# Interface mutations in a nanobody against a phage protein

The nanobody covers a mixed surface on its target, a phage protein: a partly hydrophobic helix face, a short stretch of strand and loop, and an aromatic patch beside acidic residues.

Target sequence: MDKDFVLQMANTIKDQLVGMTSLNVIRSWGIGNFVATEYKSMAALKFPVNGRLFRGNVIIAYNALDYYEVYLQNYAGTECIGEEVYFDELGCVIDEAVERGKDEAEYRRFLLKECFS

Starting nanobody: QVQLVESGGGLVQPGGSLRLSCAASGFPFLLYTMNWVRQPPGKGLEWVSAIGLLGRTTYYADSVEGRFTIIRDNDKKMVYLQMTSLKTEDTAVYYCARVPPGFPPKALRKAKPEGQGTQVTVSS

This is the structural model for those sequences.
Amino acid sequence: MDKDFVLQMANTIKDQLVGMTSLNVIRSWGIGNFVATEYKSMAALKFPVNGRLFRGNVIIAYNALDYYEVYLQNYAGTECIGEEVYFDELGCVIDEAVERGKDEAEYRRFLLKECFS
Amino acid sequence: QVQLVESGGGLVQPGGSLRLSCAASGFPFLLYTMNWVRQPPGKGLEWVSAIGLLGRTTYYADSVEGRFTIIRDNDKKMVYLQMTSLKTEDTAVYYCARVPPGFPPKALRKAKPEGQGTQVTVSS
């Protein structure tokens, strides 16, 4: 795959994610450096996270049906957490899997505990 | 500088055919969904069709489905709209427009023209 296309796509994904997701939410993921890469023959953005629910890499790839696919990768393997993701859903999909979870009350209790530790 | 240059419009009788062209420059063409929108006389913009980055997915407004075909040539940075079975209600200024990747089909309807457009007039 053309390296310029991969770099430009990765930068587009990064700009969309950062532009649509509050800085506080991104910071809660313990996010590391963004890397442009190919994943499953798709142009992708990859970055490490260290969140409440998941520690490893997030991979956001652009597929041939014009959707984003989102993957969580660690030493144990790789799991797809979305195959038909739009640009404005990236933050929400990642936050639910990495940090917030589905139980809002449990997350709120976690945040209070961290505040007093 | 971003440029989208539409051409191929003209006067045609009902039932006729016409092929519109859009030449793109000044942006990374491969990173955009390309669209056709039109503005009928005295009316607002109306979305017509869209085509995904690789040309594998296509979308059409109900009013043109089955009659119009959108095509893209990524090597030449061109978008085409092949129109057949033209009707008087297809009379409009036609524009091509670009949308970044990852947008839902509903948001494609809000693509905005950046060029001068090309006039299509369907009249007896």
């Amino acid at each position: 795959m053309d390296k310029d296309f991969v770099l430009q796509m990765a930068n587009t994904i990064k700009d969309q994610l950062v532009g649509m997701t509050s800085l506080n939410v991104i910071r809660s993921w313990g996010i590391g450096n963004f890397v442009a890469t190919e994943y499953k023959s798709m142009a992708a953005l990859k970055f490490p996270v260290n969140g409440r629910l998941f520690r490893g890499n997030v991979i956001i790839a652009y597929n041939a049906l014009d959707y984003y696919e989102v993957y969580l990768q660690n030493y144990a393997g790789t799991e797809c957490i979305g195959e038909e993701v739009y640009f404005d859903e990236l933050g929400c999909v990642i936050d639910e899997a990495v940090e917030r979870g589905k139980d809002e009350a449990e997350y709120r209790r976690f945040l209070l505990k961290e505040c007093f530790s | 500088q971003v440029q989208l240059v539409e051409s191929g419009g003209g006067l045609v009788q009902p039932g006729g055919s016409l092929r519109l062209s859009c030449a793109a420059s000044g942006f990374p063409f491969l990173l955009y969904t390309m669209n056709w929108v039109r503005q009928p006389p005295g009316k607002g913009l109306e979305w017509v069709s869209a085509i995904g980055l690789l040309g594998r997915t296509t979308y059409y407004a109900d009013s043109v489905e089955g009659r119009f075909t959108i095509i893209r040539d990524n090597d030449k940075k061109m978008v085409y709209l092949q129109m057949t079975s033209l009707k008087t209600e297809d009379t409009a200024v036609y524009y091509c427009a670009r949308v970044p990747p990852g947008f839902p089909p509903k948001a494609l309807r809000k693509a905005k023209p950046e060029g001068q457009g090309t006039q299509v007039t369907v009249s007896s």

Numbering is sequential along each chain and follows no antibody scheme. Initially, binder Leu30 and Leu31 lie on the helix carrying target Phe5, binder Leu53, Leu54, Arg56 and Thr57 meet the target between Tyr62 and Asp66, and the binder loop from Pro101 to Pro105 spans from the helix to target Tyr86 and Phe87.

All structures and binding effects here are computed, not measured. Each round mutates the baseline, the best design so far.

## Round 1: Leu53 to Glu, Pro101 to Lys

Mutating Leu53 to Glu and Pro101 to Lys has a strongly negative predicted effect. In the baseline, both binder residues touch target Tyr62, and Pro101 also meets target Met9 and Thr12. The variant cannot be placed reliably, possibly because burying charges against this largely nonpolar surface is costly. The starting design remains the baseline.

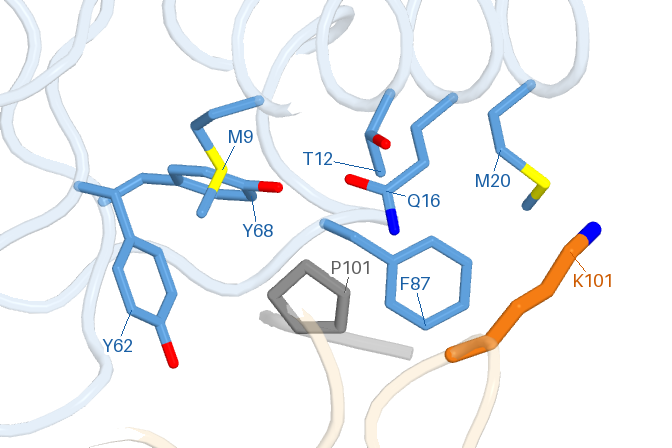
Pro101 to Lys, overlaid on the baseline pose near target Met9, Thr12 and Tyr62, with the old side chain gray, the new one orange and target residues blue. Here and below, any dashes link polar atoms that lie close in one sampled model; the discussion ignores those that don't recur across predictions.

## Round 2: Thr57 to Arg, Pro104 to Ile

With Thr57 to Arg and Pro104 to Ile, the design ranks far lower and is dropped. Binder Thr57 originally touches target Leu65 and hydrogen-bonds to Asp66, while binder Pro104 rests on target Tyr86 and Phe87. No dependable pose emerges to show which replacement does the harm.

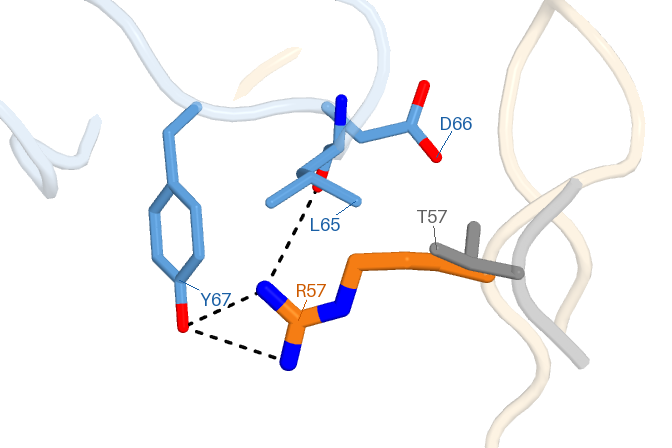
Thr57 to Arg beside target Leu65, Asp66 and Tyr67.

## Round 3: Leu54 to Tyr, Gly102 to Tyr, Pro105 to Tyr

Changing Leu54, Gly102 and Pro105 to Tyr ranks far below the baseline, which stands. The original residues respectively touch target Ala64, form a backbone hydrogen bond with target Phe87, and lie against target Tyr86. Bulky rings may crowd these sites, although the variant's placement is uncertain.

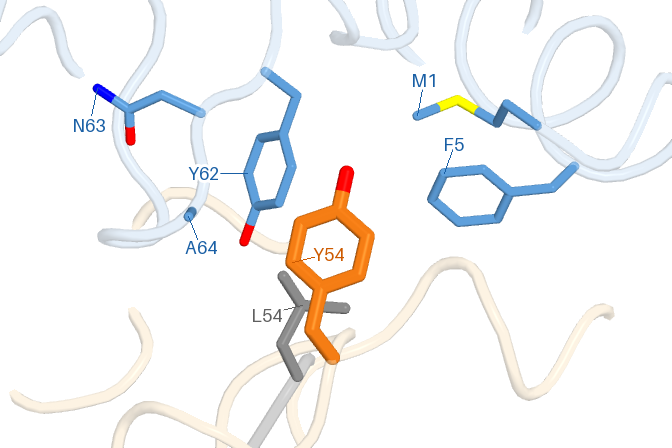
Leu54 to Tyr near target Phe5, Tyr62 and Ala64.

## Round 4: Leu31 to Phe, Arg56 to Tyr

The predicted effect of Leu31 to Phe with Arg56 to Tyr is strongly negative, and neither is kept. Binder Leu31 fits against target Phe5, Gln8 and Met9, and binder Arg56 against target Ala64. Rigid rings may fit less well, but the model is too uncertain to confirm this.

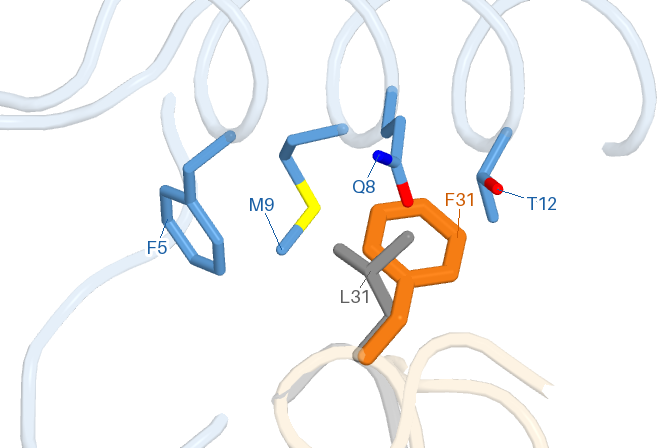
Leu31 to Phe beside target Phe5, Gln8, Met9 and Thr12.

## Round 5: Leu53 to Phe, Pro104 to Leu

Combining Leu53 to Phe with Pro104 to Leu ranks much lower, leaving the baseline unchanged. Binder Leu53 contacts target Tyr62, and binder Pro104 the aromatic patch. Both replacements are hydrophobic, yet no reliable complex results, suggesting that shape or loop geometry matters at one site or both.

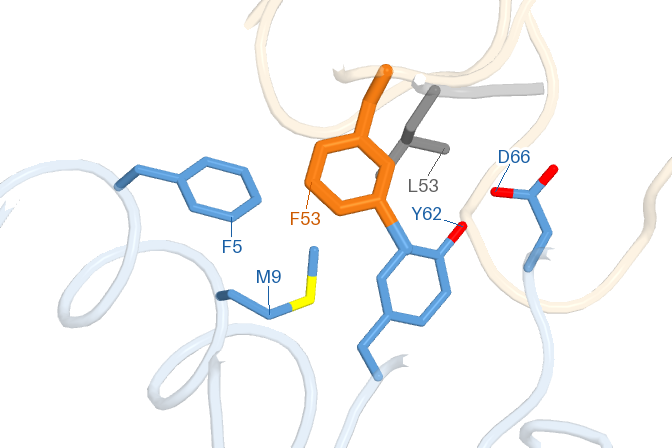
Leu53 to Phe near target Phe5, Met9, Tyr62 and Asp66.

## Round 6: Leu53 to Thr, Pro104 to Ile

Leu53 to Thr with Pro104 to Ile has a large negative predicted effect and is discarded. Threonine offers target Tyr62 less nonpolar surface, and isoleucine removes proline's backbone constraint beside target Tyr86. Either could explain the lack of a well-defined pose.

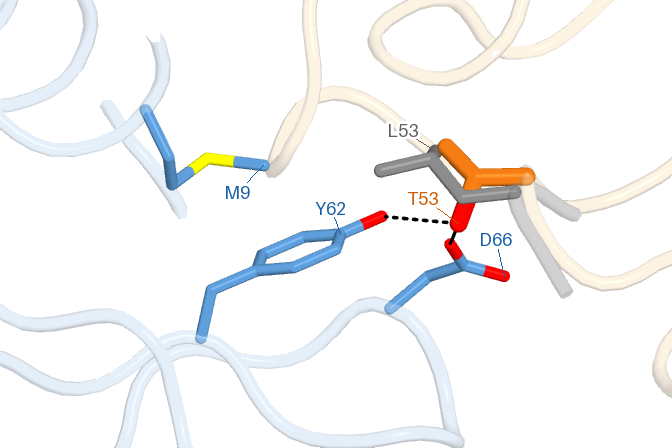
Leu53 to Thr near target Met9, Tyr62 and Asp66.

## Round 7: Leu53 to Glu, Thr57 to Tyr, Phe103 to Leu

The variant carrying Leu53 to Glu, Thr57 to Tyr and Phe103 to Leu ranks far lower and is not retained. In the baseline, binder Thr57 and the Leu53 backbone hydrogen-bond to target Asp66, while binder Phe103 touches target Phe87. The new contacts are unresolved, and repulsion between glutamate and Asp66 is only one possible cause.

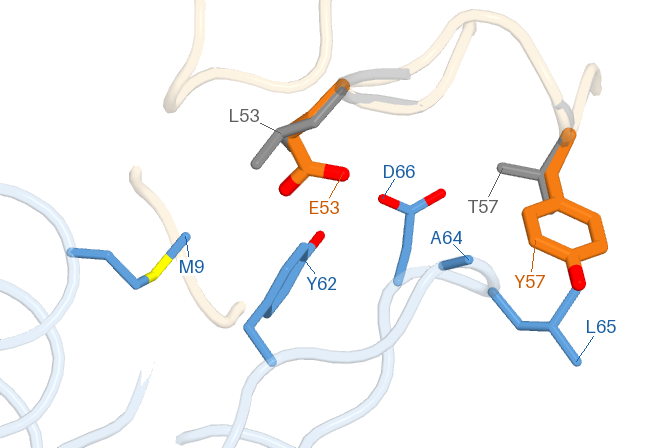
Leu53 to Glu and Thr57 to Tyr, overlaid on the baseline pose near target Tyr62, Leu65 and Asp66.

## Round 8: Leu30 to Ile, Pro105 to Leu

For Leu30 to Ile with Pro105 to Leu, the predicted effect is strongly negative, so the baseline holds. The original residues lie against target Phe5 and Tyr86, respectively. The variant has no trustworthy placement, perhaps owing to altered side-chain branching or a looser loop.

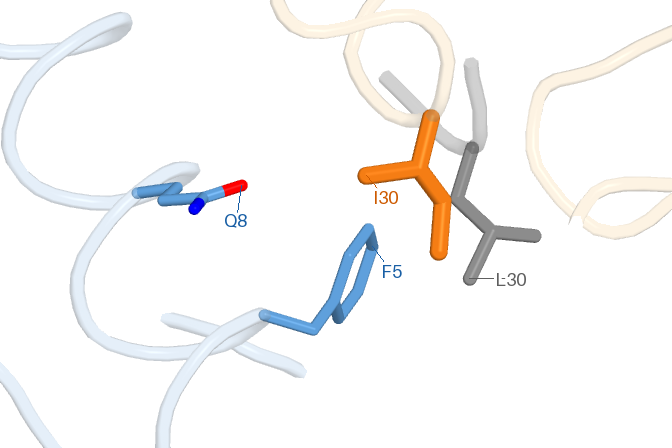
Leu30 to Ile beside target Phe5 and Gln8.

## Round 9: Leu30 to Gln, Gly52 to Ile, Phe103 to Met

Together, Leu30 to Gln, Gly52 to Ile and Phe103 to Met rank lower and are set aside. Binder Gln30 keeps the contact with target Phe5 and adds a hydrogen bond to Gln8. Binder Met103 still meets target Phe87, and position 52 only grazes the target before and after.

Elsewhere, binder Leu53 gains target Phe5 but loses its backbone hydrogen bond to target Asp66, which now bonds to the binder's Gly102 backbone. Binder Leu54 and Arg56 leave target Ala64. These losses may outweigh the gains.

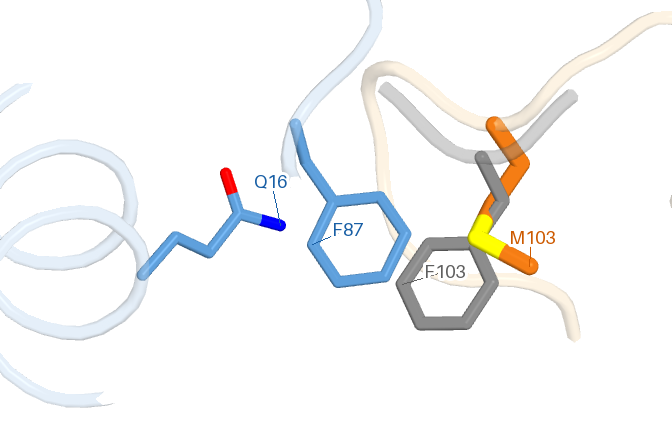
Phe103 to Met near target Gln16 and Phe87.

## Round 10: Leu30 to Arg, Phe103 to Arg

Mutating both Leu30 and Phe103 to Arg has a negative predicted effect, and the baseline stays. The contacts with target Phe5 and Phe87 persist, and binder Arg30 adds a salt bridge to target Asp2 and a hydrogen bond to Gln8. However, binder Leu53 again loses its bond to target Asp66, and binder Leu54 and Arg56 lose target Ala64. The added polar contacts apparently do not compensate.

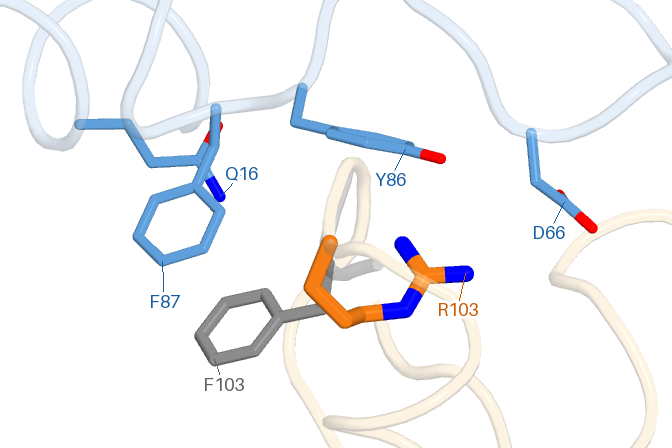
Phe103 to Arg among target Gln16, Asp66, Tyr86 and Phe87.

## Round 11: Phe103 to Gly

Phe103 to Gly alone ranks far lower and is rejected. It removes the ring lying against target Phe87, and the complex is no longer modelled with confidence. Lost packing, greater loop flexibility or both could be responsible.

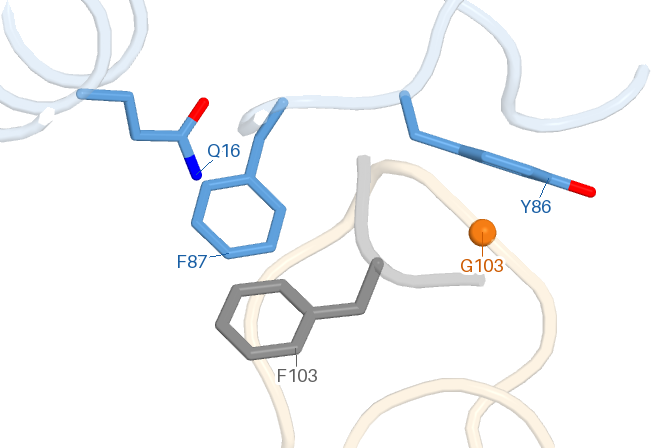
Phe103 to Gly, overlaid on the baseline pose near target Gln16, Tyr86 and Phe87.

## Round 12: Leu31 to Val, Pro104 to Arg

With Leu31 to Val and Pro104 to Arg, the design ranks higher and becomes the baseline. Binder Val31 retains leucine's helix contacts and adds target Thr12. Binder Arg104 gives up target Phe87, keeps Tyr86, and forms salt bridges with Asp88 and Glu89. This charge pairing plausibly helps, though neither mutation is tested alone.

Binder Pro28 and Leu30 also gain target Gln8, and binder Leu53 gains target Phe5. Binder Leu53 and Thr57 lose their hydrogen bonds to target Asp66, and Thr57 leaves target Leu65.

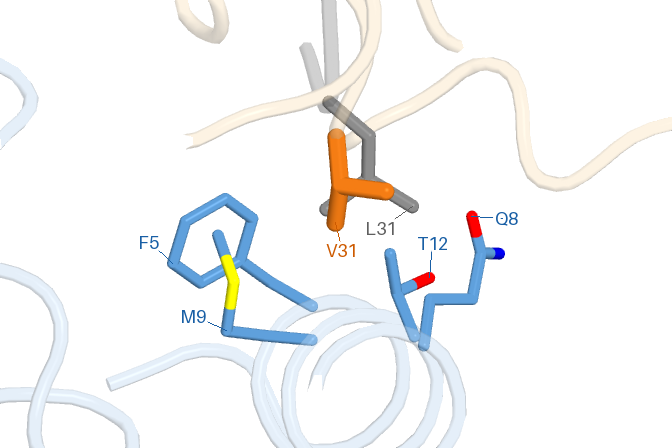
Leu31 to Val beside target Phe5, Gln8, Met9 and Thr12.

## Round 13: Leu54 to Ser

The predicted effect of Leu54 to Ser is positive, and it joins Val31 and Arg104 in the baseline. Binder Leu54 touches target Phe5 in the preceding design, whereas serine makes no consistent target contact. The contacts therefore do not explain the gain.

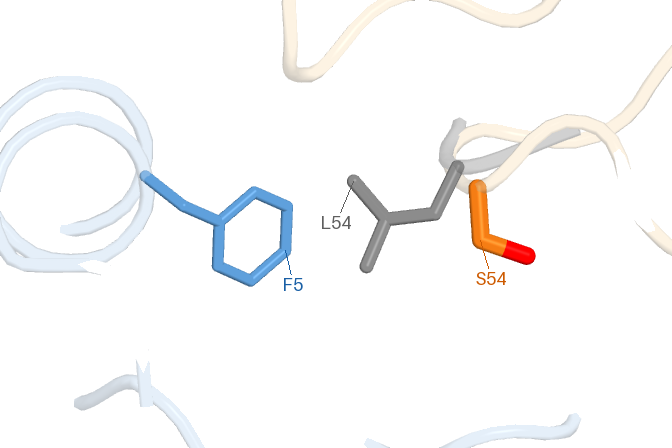
Leu54 to Ser near target Phe5.

## Round 14: Leu53 to Lys, Pro105 to Leu

Leu53 to Lys with Pro105 to Leu ranks far lower, and neither is carried forward. Lysine puts a charge where leucine meets target Phe5 and Tyr62, while the other mutation removes the proline against target Tyr86. Either may account for the failure to find a reliable pose.

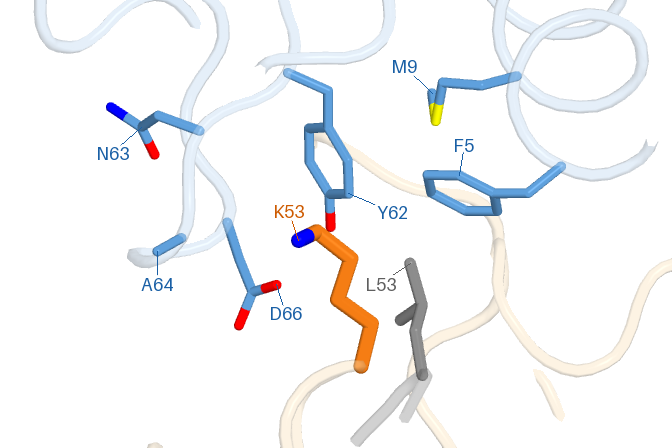
Leu53 to Lys near target Phe5, Met9, Tyr62 and Asp66.

## Round 15: Val31 to Leu, Leu53 to Phe, Pro101 to Ile

Combining Val31 to Leu, Leu53 to Phe and Pro101 to Ile has a positive predicted effect, and all are kept. Binder Phe53 retains target Phe5 and Tyr62, extends to Asn63 and Ala64, and restores the backbone hydrogen bond to Asp66. Binder Ile101 preserves proline's contacts, while binder Leu31 gives up target Thr12.

Binder Ser54 now touches target Ala64 and hydrogen-bonds to its backbone, and binder Thr57 regains target Asp66. Binder Pro28 leaves target Gln8, and binder Leu30 loses a contact with target Asp4 and a backbone bond to Gln8. Fuller coverage of the strand and loop may explain the gain, but no mutation is isolated. Since Phe53 is accommodated here, the drop in round 5 may reflect Pro104 to Leu or the different background.

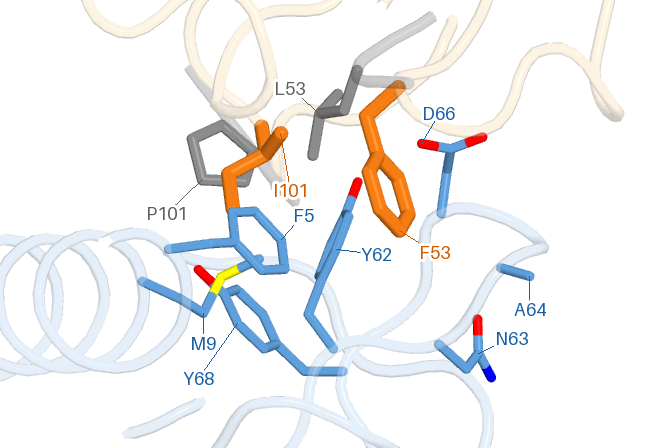
Pro101 to Ile and Leu53 to Phe among target Phe5, Met9, Tyr62, Ala64 and Asp66.

## The resulting design and the target's preferences

The round 15 design is the best overall and ranks far higher than the start, with a confidently predicted interface. Its net mutations are Leu53 to Phe, Leu54 to Ser, Pro101 to Ile and Pro104 to Arg.

Final nanobody: QVQLVESGGGLVQPGGSLRLSCAASGFPFLLYTMNWVRQPPGKGLEWVSAIGFSGRTTYYADSVEGRFTIIRDNDKKMVYLQMTSLKTEDTAVYYCARVPIGFRPKALRKAKPEGQGTQVTVSS

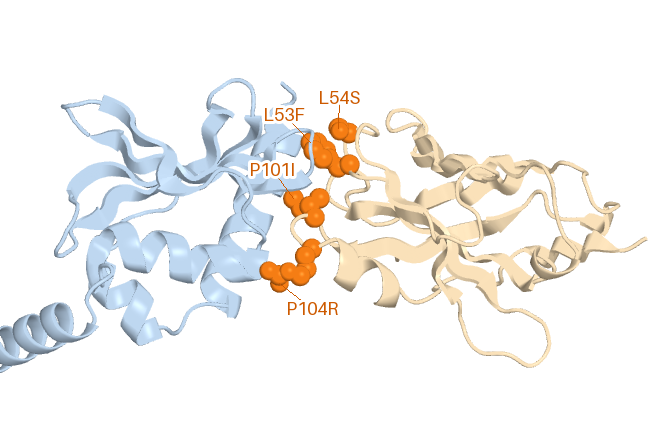
The final complex, with the target pale blue, the binder pale orange and side chains that differ from the start as orange spheres.

The predictions favor a hydrophobic center over target Phe5, Met9 and Tyr62, supplied by binder Leu30, Leu or Val at 31, Phe or Leu at 53, and Ile or Pro at 101. Alongside it, they favor small polar residues, binder Ser54 and Thr57, facing target Ala64 and Asp66. At the aromatic patch, they favor binder Gly102 and Phe103 against target Phe87, binder Pro105 against target Tyr86, and a positive Arg104 reaching target Asp88 and Glu89.

The clearest change to avoid is removing the side chain at binder position 103. Charges at 53 or 101, aliphatic replacements at 104 and loss of Pro105 also appear only in much lower-ranked designs, although always alongside other mutations.